# Designing a minibinder against ribosomal protein bS16m

The target was bS16m, a protein of the small ribosomal subunit. Its site spanned strands, loops and a helix, with many lysines and arginines set among prolines and other nonpolar residues.

Target sequence: MLRIRLSRIGKKKKPSYRIVVAEAKAPRDGSYIEWIGTYDPMQNPPAININLDRAQYWLGHGAQPSDPVKRIIEKGNGLAAVGASAAGEDSAAAEEPSEESEA

Starting binder, a helical design of 94 residues: GDKEIAKIFLDIYEVANEYFDGREEAGEELYSLLKQLLEAIKNLEDKEFIEATKAFFKAFVEGRDDADDKFNLMSVYFVENPALKEEYIKVYNQ

Backbone model:
Amino acid sequence: MLRIRLSRIGKKKKPSYRIVVAEAKAPRDGSYIEWIGTYDPMQNPPAININLDRAQYWLGHGAQPSDPVKRIIEKGNGLAAVGASAAGEDSAAAEEPSEESEA
Amino acid sequence: GDKEIAKIFLDIYEVANEYFDGREEAGEELYSLLKQLLEAIKNLEDKEFIEATKAFFKAFVEGRDDADDKFNLMSVYFVENPALKEEYIKVYNQ
Repeated sequence: MLRIRLSRIGKKKKPSYRIVVAEAKAPRDGSYIEWIGTYDPMQNPPAININLDRAQYWLGHGAQPSDPVKRIIEKGNGLAAVGASAAGEDSAAAEEPSEESEA
Repeated sequence: GDKEIAKIFLDIYEVANEYFDGREEAGEELYSLLKQLLEAIKNLEDKEFIEATKAFFKAFVEGRDDADDKFNLMSVYFVENPALKEEYIKVYNQ
């Protein structure tokens, strides 16, 4: 079973994470299949960077996001707060709906 | 207050990571810190952080395999609270 989960990086007192696809059995902070993003909550605004194409790919192949990853996705996208206009309508059109047309 | 909560969380973040990295002796310290945190936050307006903290504490005490996941979720809710995050940054820079 594949998971999309947080893999801790950074200092012992500073929260900082990679967002990775890994086997559910893999040790925390151990090996992972793919590094698809970062989460740096200590920045203002918090920096959330997710490669959406890779996230969609793995979700489509049955990878299950962990609870913290679900929360991070709900609160933002992978483009940071500056990407509010990029998360807007025109940027969505630029993405094209190719993800649903792929088998 | 928020500063007290942030000081406790700074210690929890360090000790919990030590515990999950294999230092079993950190477990006694983590337990004590979590009890302090739960008392400090019981009247906090941030119910999501309270509930995430309770869920982590329960998973940790029960020795559940998902305790680390609960710890990460608690940490996400902590930093989503602007007042707590601000105090944490101040304490971290000390």

All structures and effects on binding were computed by a predictive model, not measured. Each mutant was built on and compared with the baseline, the best design up to that point, and edits were carried forward only where stated.

## Helices 1 and 4 across the site

At the start, binder helix 1 lay along the target's R8 to P15 stretch and R28. Helix 4 ran against the target helix bearing P68 and R71, and helix 5 reached the target loop around M42.

The predicted binding outlook for L10V+L73M was neutral. The shorter valine still rested against target K13, while methionine kept leucine's contacts with target D67 and P68 and also reached R71. That extra reach brought no evident benefit to the pair.

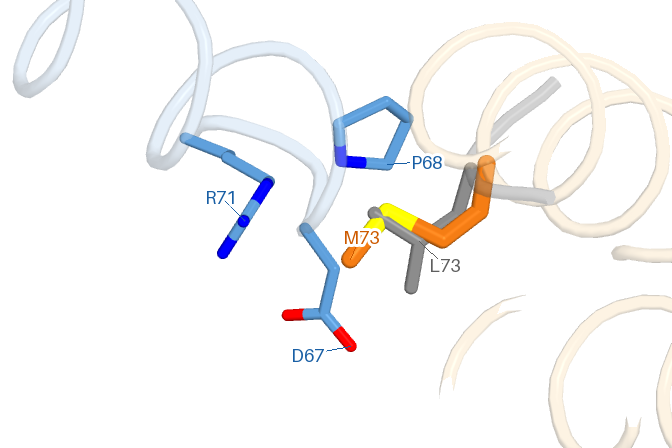
L73M beside target D67, P68 and R71, with the old side chain gray, the new one orange and target residues blue. Here and below, any dashes link polar atoms that lie close in one sampled model; the text follows the consensus of the predictions, so the two can differ.

With D21Q+D68E, predicted affinity held. Binder Q21 gave up salt bridges to target R8 and R28, but also removed a negative charge near target D29. Binder E68 bridged to R8 in place of R28. Elsewhere, binder N72 gained a hydrogen bond to the target's L6 backbone, and binder Y13 lost one to target Y17. Gains and losses may have cancelled.

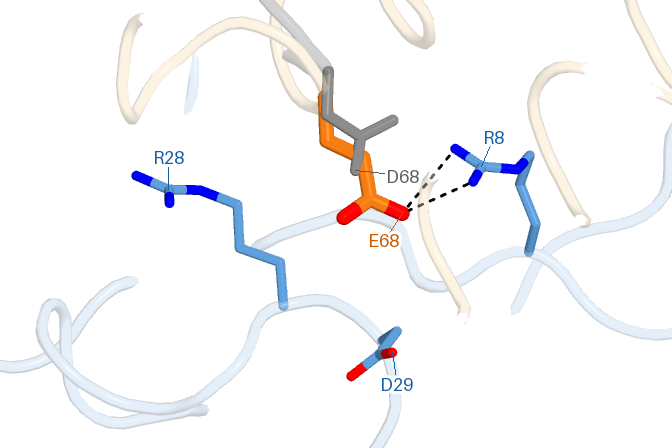
D68E with target R8, R28 and D29.

For the F20S+E80K mutant, the modelled strength of binding shrank, and the binder could not be placed reliably. Binder F20 had lain against target R28, while E80 had touched target K75 and formed a salt bridge with R71. Lysine would probably be repelled by those positive neighbours, though losing the aromatic ring may also have mattered.

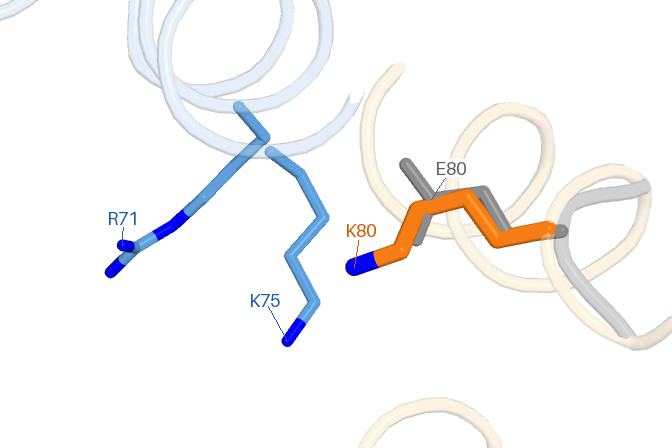
E80K with target R71 and K75.

Computationally, the binder carrying E48M+N72S bound less well than the baseline. Its placement was uncertain, leaving only the old contacts as a guide. Methionine could not replace the salt bridge from binder E48, on helix 3, to target R71, and serine offered less surface than N72 had laid against target P68.

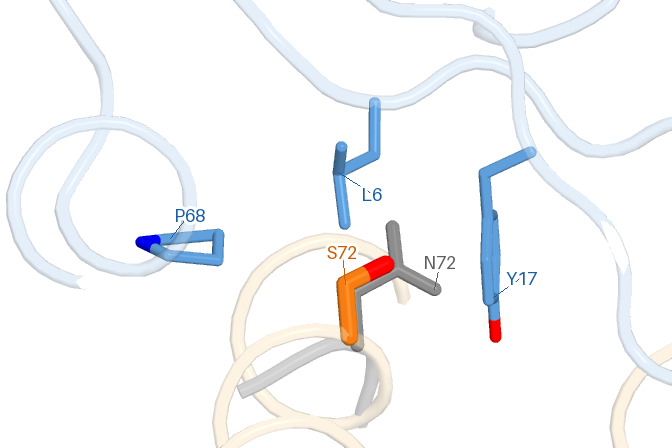
N72S with target L6, Y17 and P68.

The predicted outlook for N17S+E29K was positive, and this mutant became the baseline. Binder N17 had hydrogen-bonded to target R8 and R28, whereas serine kept only the bond to R8. Binder position 29, on helix 2, made no lasting target contact in either form. Binder Y13 settled against R8, and binder K70 lost its salt bridge to target D67. These contacts did not clearly explain the gain.

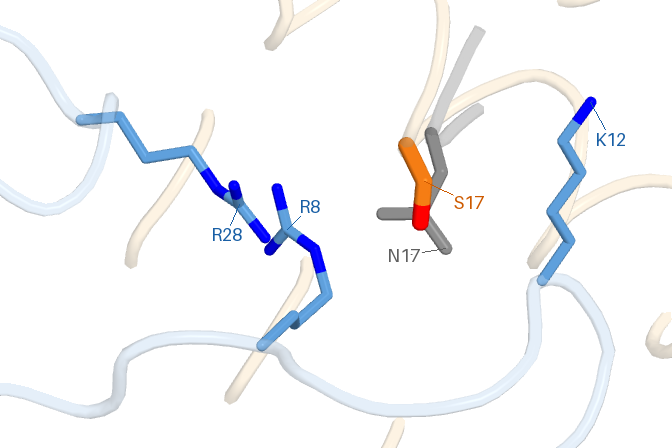
N17S with target R8, K12 and R28.

As a result of E18A+E80R, predicted affinity decreased. Binder E18 had only grazed target K12, and alanine made no persistent contact. Arginine at 80 replaced the salt bridge to target R71 with a positive charge close to both R71 and K75, a likely source of repulsion. Binder Y13 and E14 also came away from K12, although binder K70 regained its bridge to target D67.

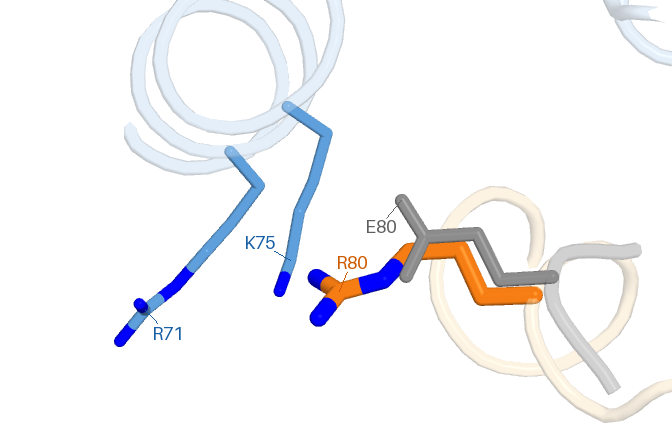
E80R with target R71 and K75.

## Around target R8, P15 and P68

For L10W+N72W, the computed strength of binding shrank sharply, and no dependable complex emerged. Binder L10 had touched target K13. In this baseline, binder N72 fitted against target L6 and P68 while hydrogen-bonding to R8 and the L6 backbone. A bulky indole would probably crowd that space and could hardly reproduce the amide's bonds.

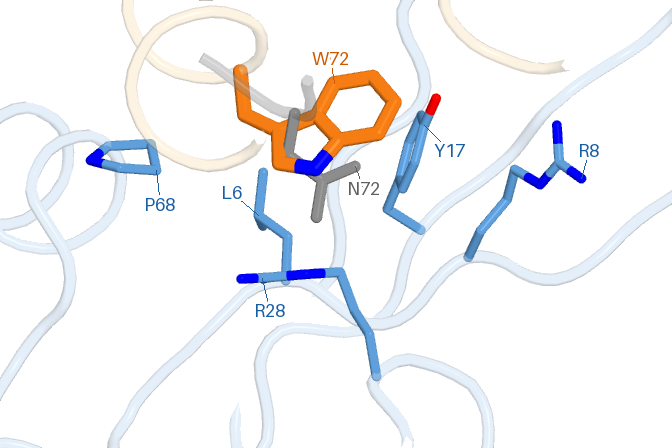
N72W with target L6, R8, Y17, R28 and P68.

Computationally, D68Q+D69Y bound far less well than the baseline, with no trustworthy placement. Binder D68 had formed a salt bridge with target R8 and leaned on R28, while D69 had only skimmed target R3, R5, S66 and P68. Removing two acids near so many arginines plausibly weakened the attraction, and tyrosine may have added unwanted bulk.

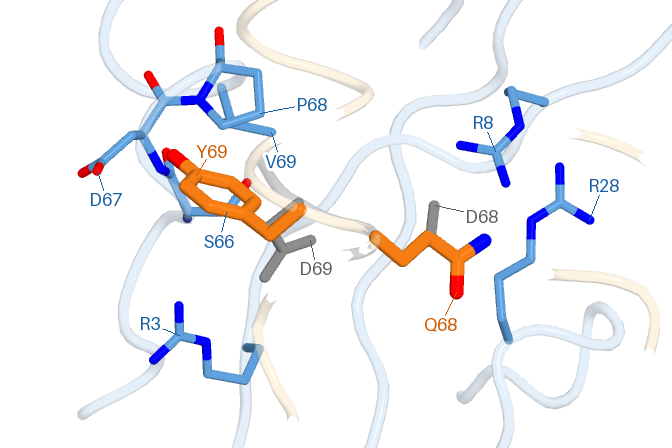
D68Q+D69Y laid onto the baseline's pose, with target R3, R8, R28, S66 and P68.

The modelled outlook for Y13F+V79I was neutral. Phenylalanine kept tyrosine's contacts with target R8, K12, K13 and P15 and added K14, suggesting that the hydroxyl was dispensable. Isoleucine stayed on target P41 and extended to P15. Against these additions, binder K85 lost a hydrogen bond to target N44, and binder I89 left target M42.

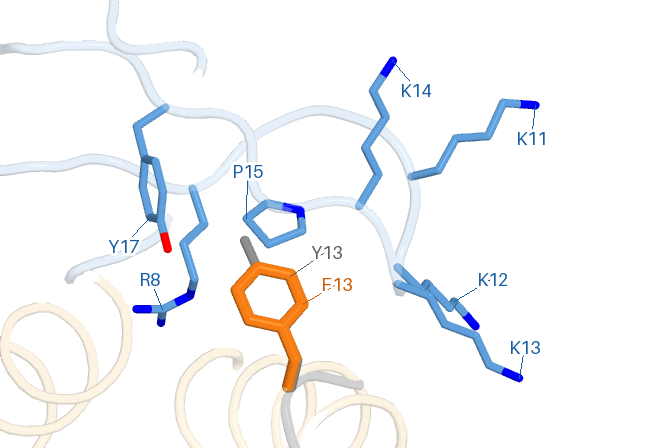
Y13F with target R8, K12, K13, K14 and P15.

As a result of F71Y+L73I, expected affinity fell steeply and the binding arrangement became uncertain. Binder F71 had rested on target R8, and L73 on target D67 and P68. The added hydroxyl may have lacked room. Alternatively, isoleucine, which branches next to the backbone, may have fitted this helix position less well than leucine or the previously tolerated methionine.

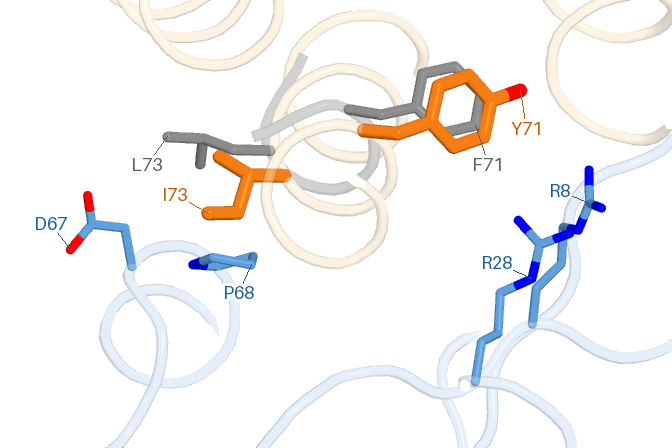
F71Y+L73I with target R8, R28, D67 and P68.

For L73I+Y88K, predicted binding also weakened greatly, without a reliable structure of the complex. Binder Y88 had covered target P15 and M42 and hydrogen-bonded to the target's K13 backbone, a double role that lysine would struggle to fill. However, this mutant shared L73I with the previous one, so disturbed packing on target D67 and P68 could account for both losses.

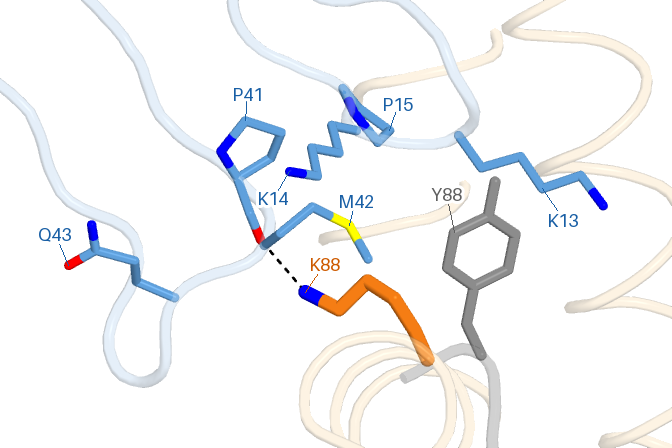
Y88K with target K13, P15, P41 and M42.

In the computation, the binder carrying Y13R+D68T bound much less favorably than the baseline and found no well-defined position. Arginine replaced a ring that had lain among target R8, K12, K13 and P15, while threonine removed the acid paired with R8. Both edits made the binder more positive opposite a positive surface, which probably worked against it.

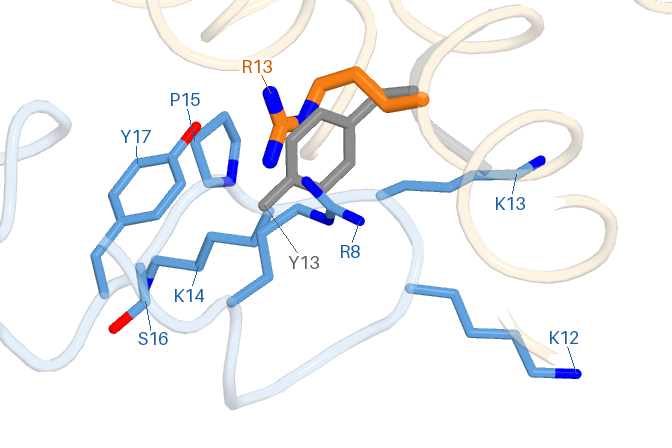
Y13R laid onto the baseline's pose, with target R8, K12, K13, K14 and P15.

The predicted outlook for Y13F+K85R was neutral. Phenylalanine again preserved the ring's contacts and added target K14. Arginine kept lysine's hydrogen bonds to target N44 and the backbone of P41 and Q43, and exchanged packing on M42 for a bond to its backbone. This target loop appeared to accept either long hydrogen-bond donor.

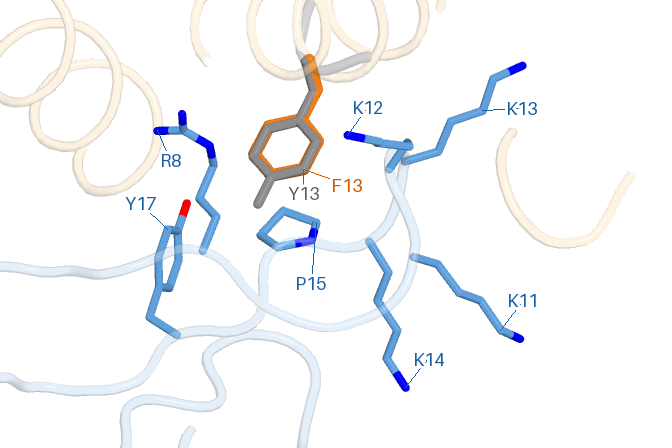
Y13F with target R8, K11 through P15, and Y17.

With E18M+N72Y, computed affinity decreased greatly, and the new contacts could not be established. Binder E18 had scarcely met target K12, whereas N72 had engaged target L6, R8 and P68. Tyrosine at 72 was therefore the likelier cause, consistent with the losses in mutants bearing serine or tryptophan there, though none isolated that position.

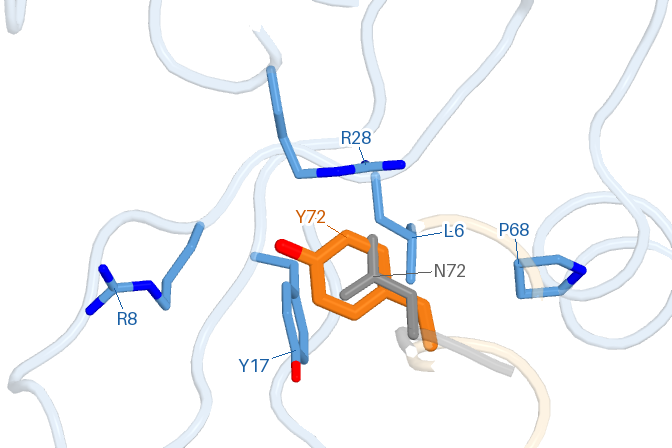
N72Y with target L6, R8, Y17, R28 and P68.

## The flanks at target R28, R71 and P41

For L10M+F20L, the predicted strength of binding grew, and both edits entered the baseline. Methionine lay against target K13 as leucine had, and binder L20, like F20 before it, only brushed target R8 and R28. The contacts were essentially unchanged and left the improvement unexplained.

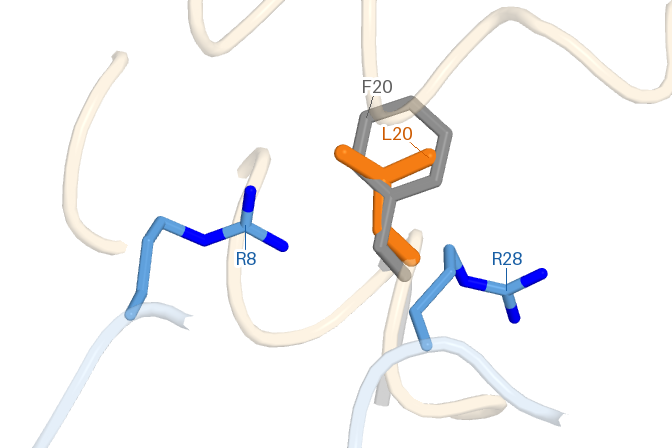
F20L with target R8 and R28.

Computationally, Y77E+E80Q bound unfavorably compared with the new baseline. Binder E77 kept tyrosine's contact with target R71 and added a salt bridge to it, while Q80 lost R71 and retained only target K75. An acid one helical turn away apparently could not make up for losing both the ring at 77 and the charge at 80.

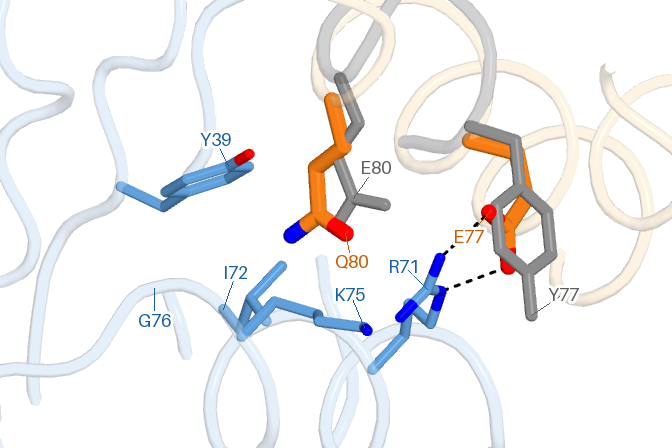
Y77E+E80Q with target Y39, R71, I72 and K75.

The predicted outlook for L20I+F71V was strongly negative. Binder I20 made firmer contact with target R28, which also gained a hydrogen bond from binder S17 and salt bridges from D21 and D68. However, the small V71 hardly reached target R8, where phenylalanine had packed, and binder N72 lost its bond to the target's L6 backbone. The extra contacts with R28 seemed a poor exchange for the ring against R8.

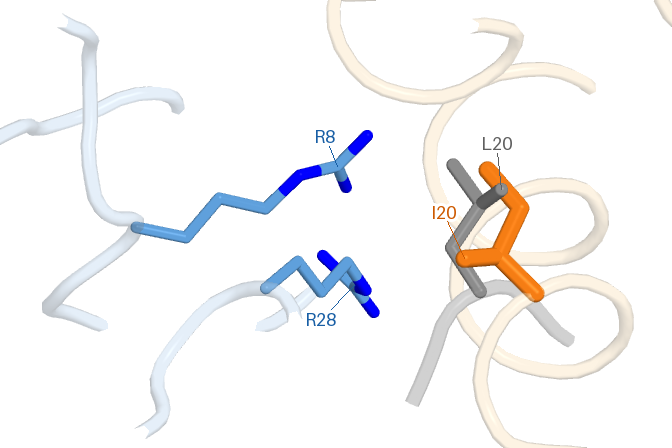
L20I with target R8 and R28.

As a result of V76A+E80T, modelled affinity dropped sharply, leaving no credible bound arrangement. Binder V76 had nestled against target R71 and I72, and E80 had touched K75 and paired with R71. Shortening both side chains probably stripped nonpolar packing and charge attraction from the same target helix.

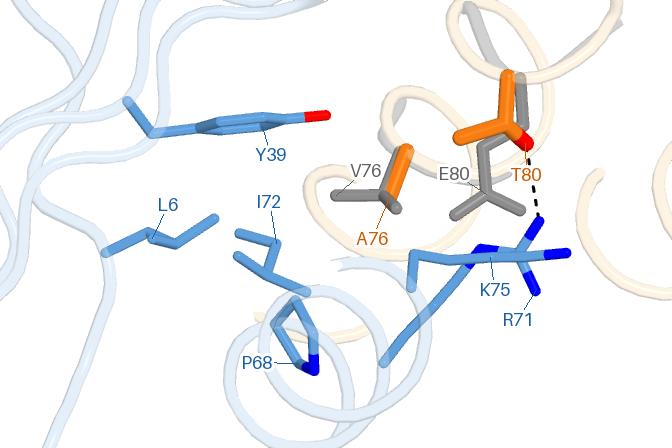
V76A+E80T with target Y39, P68, R71, I72 and K75.

For S75T+V79A, the computed strength of binding grew, and the mutant became the baseline. Binder S75 had only just reached target Y17, but threonine, with its extra methyl group, packed against both Y17 and P15. The smaller A79 still touched target P41. Binder V76 gained contact with target Y39, and binder D21 a salt bridge to target R8. Meanwhile, binder S17 and N72 lost their hydrogen bonds to target R8 and L6 respectively, and binder I89 left target M42. Together, the edits may have let helix 4 sit more snugly.

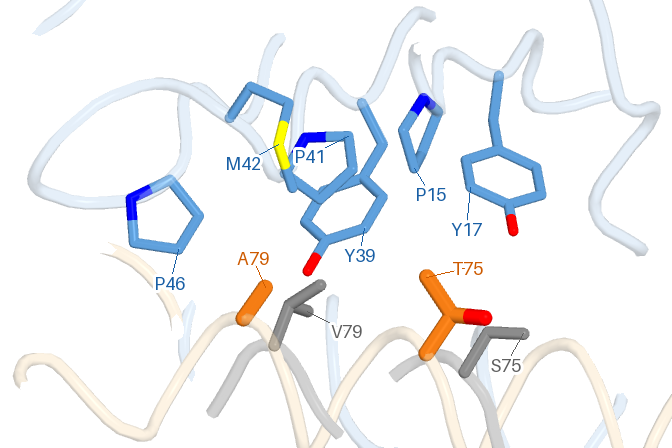
S75T+V79A with target P15, Y17, Y39 and P41.

## The interface as a whole

The best design carried L10M+N17S+F20L+E29K+S75T+V79A. It was predicted to bind far better than the starting binder, and its interface was modelled with confidence.

Final sequence: GDKEIAKIFMDIYEVASEYLDGREEAGEKLYSLLKQLLEAIKNLEDKEFIEATKAFFKAFVEGRDDADDKFNLMTVYFAENPALKEEYIKVYNQ

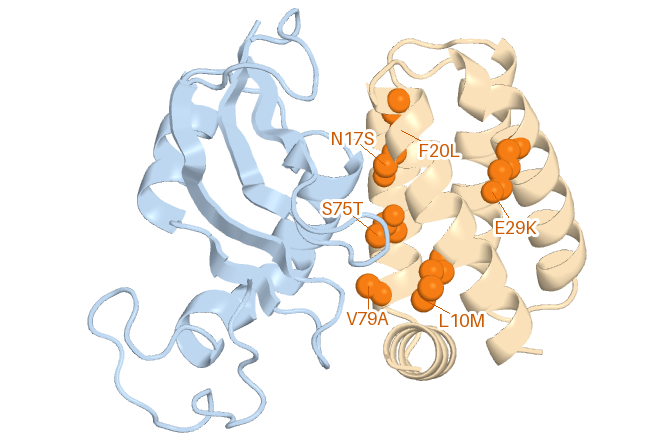
The whole final complex, with the target pale blue, the binder pale orange and side chains that differ from the start as orange spheres.

Because edits came in pairs, the preferences of single positions remained inferences. The predictions favored binder acids facing target arginines, most consistently E80 opposite R71, supported by E48, and aspartate or glutamate at 68 opposite R8. They also favored keeping the compact, polar N72 of the binder among target L6, R8 and P68.

For packing, they favored aromatic binder residues: tyrosine or phenylalanine at 13 along the target's lysine-rich loop, F71 on target R8, and Y88 on target P15 and M42. Helix 4 did best with modest side chains, namely leucine or methionine at 73, valine at 76, and T75 together with A79. Helix 1 did best with M10, S17 and L20, and either lysine or arginine at binder position 85 suited the backbone of the target's P41 loop.

The changes to avoid, according to the predictions, were positive charge at binder positions 13 and 80, loss of the acid at 68 or 80, large rings at 72, isoleucine at 73, and replacement of F71 or Y88.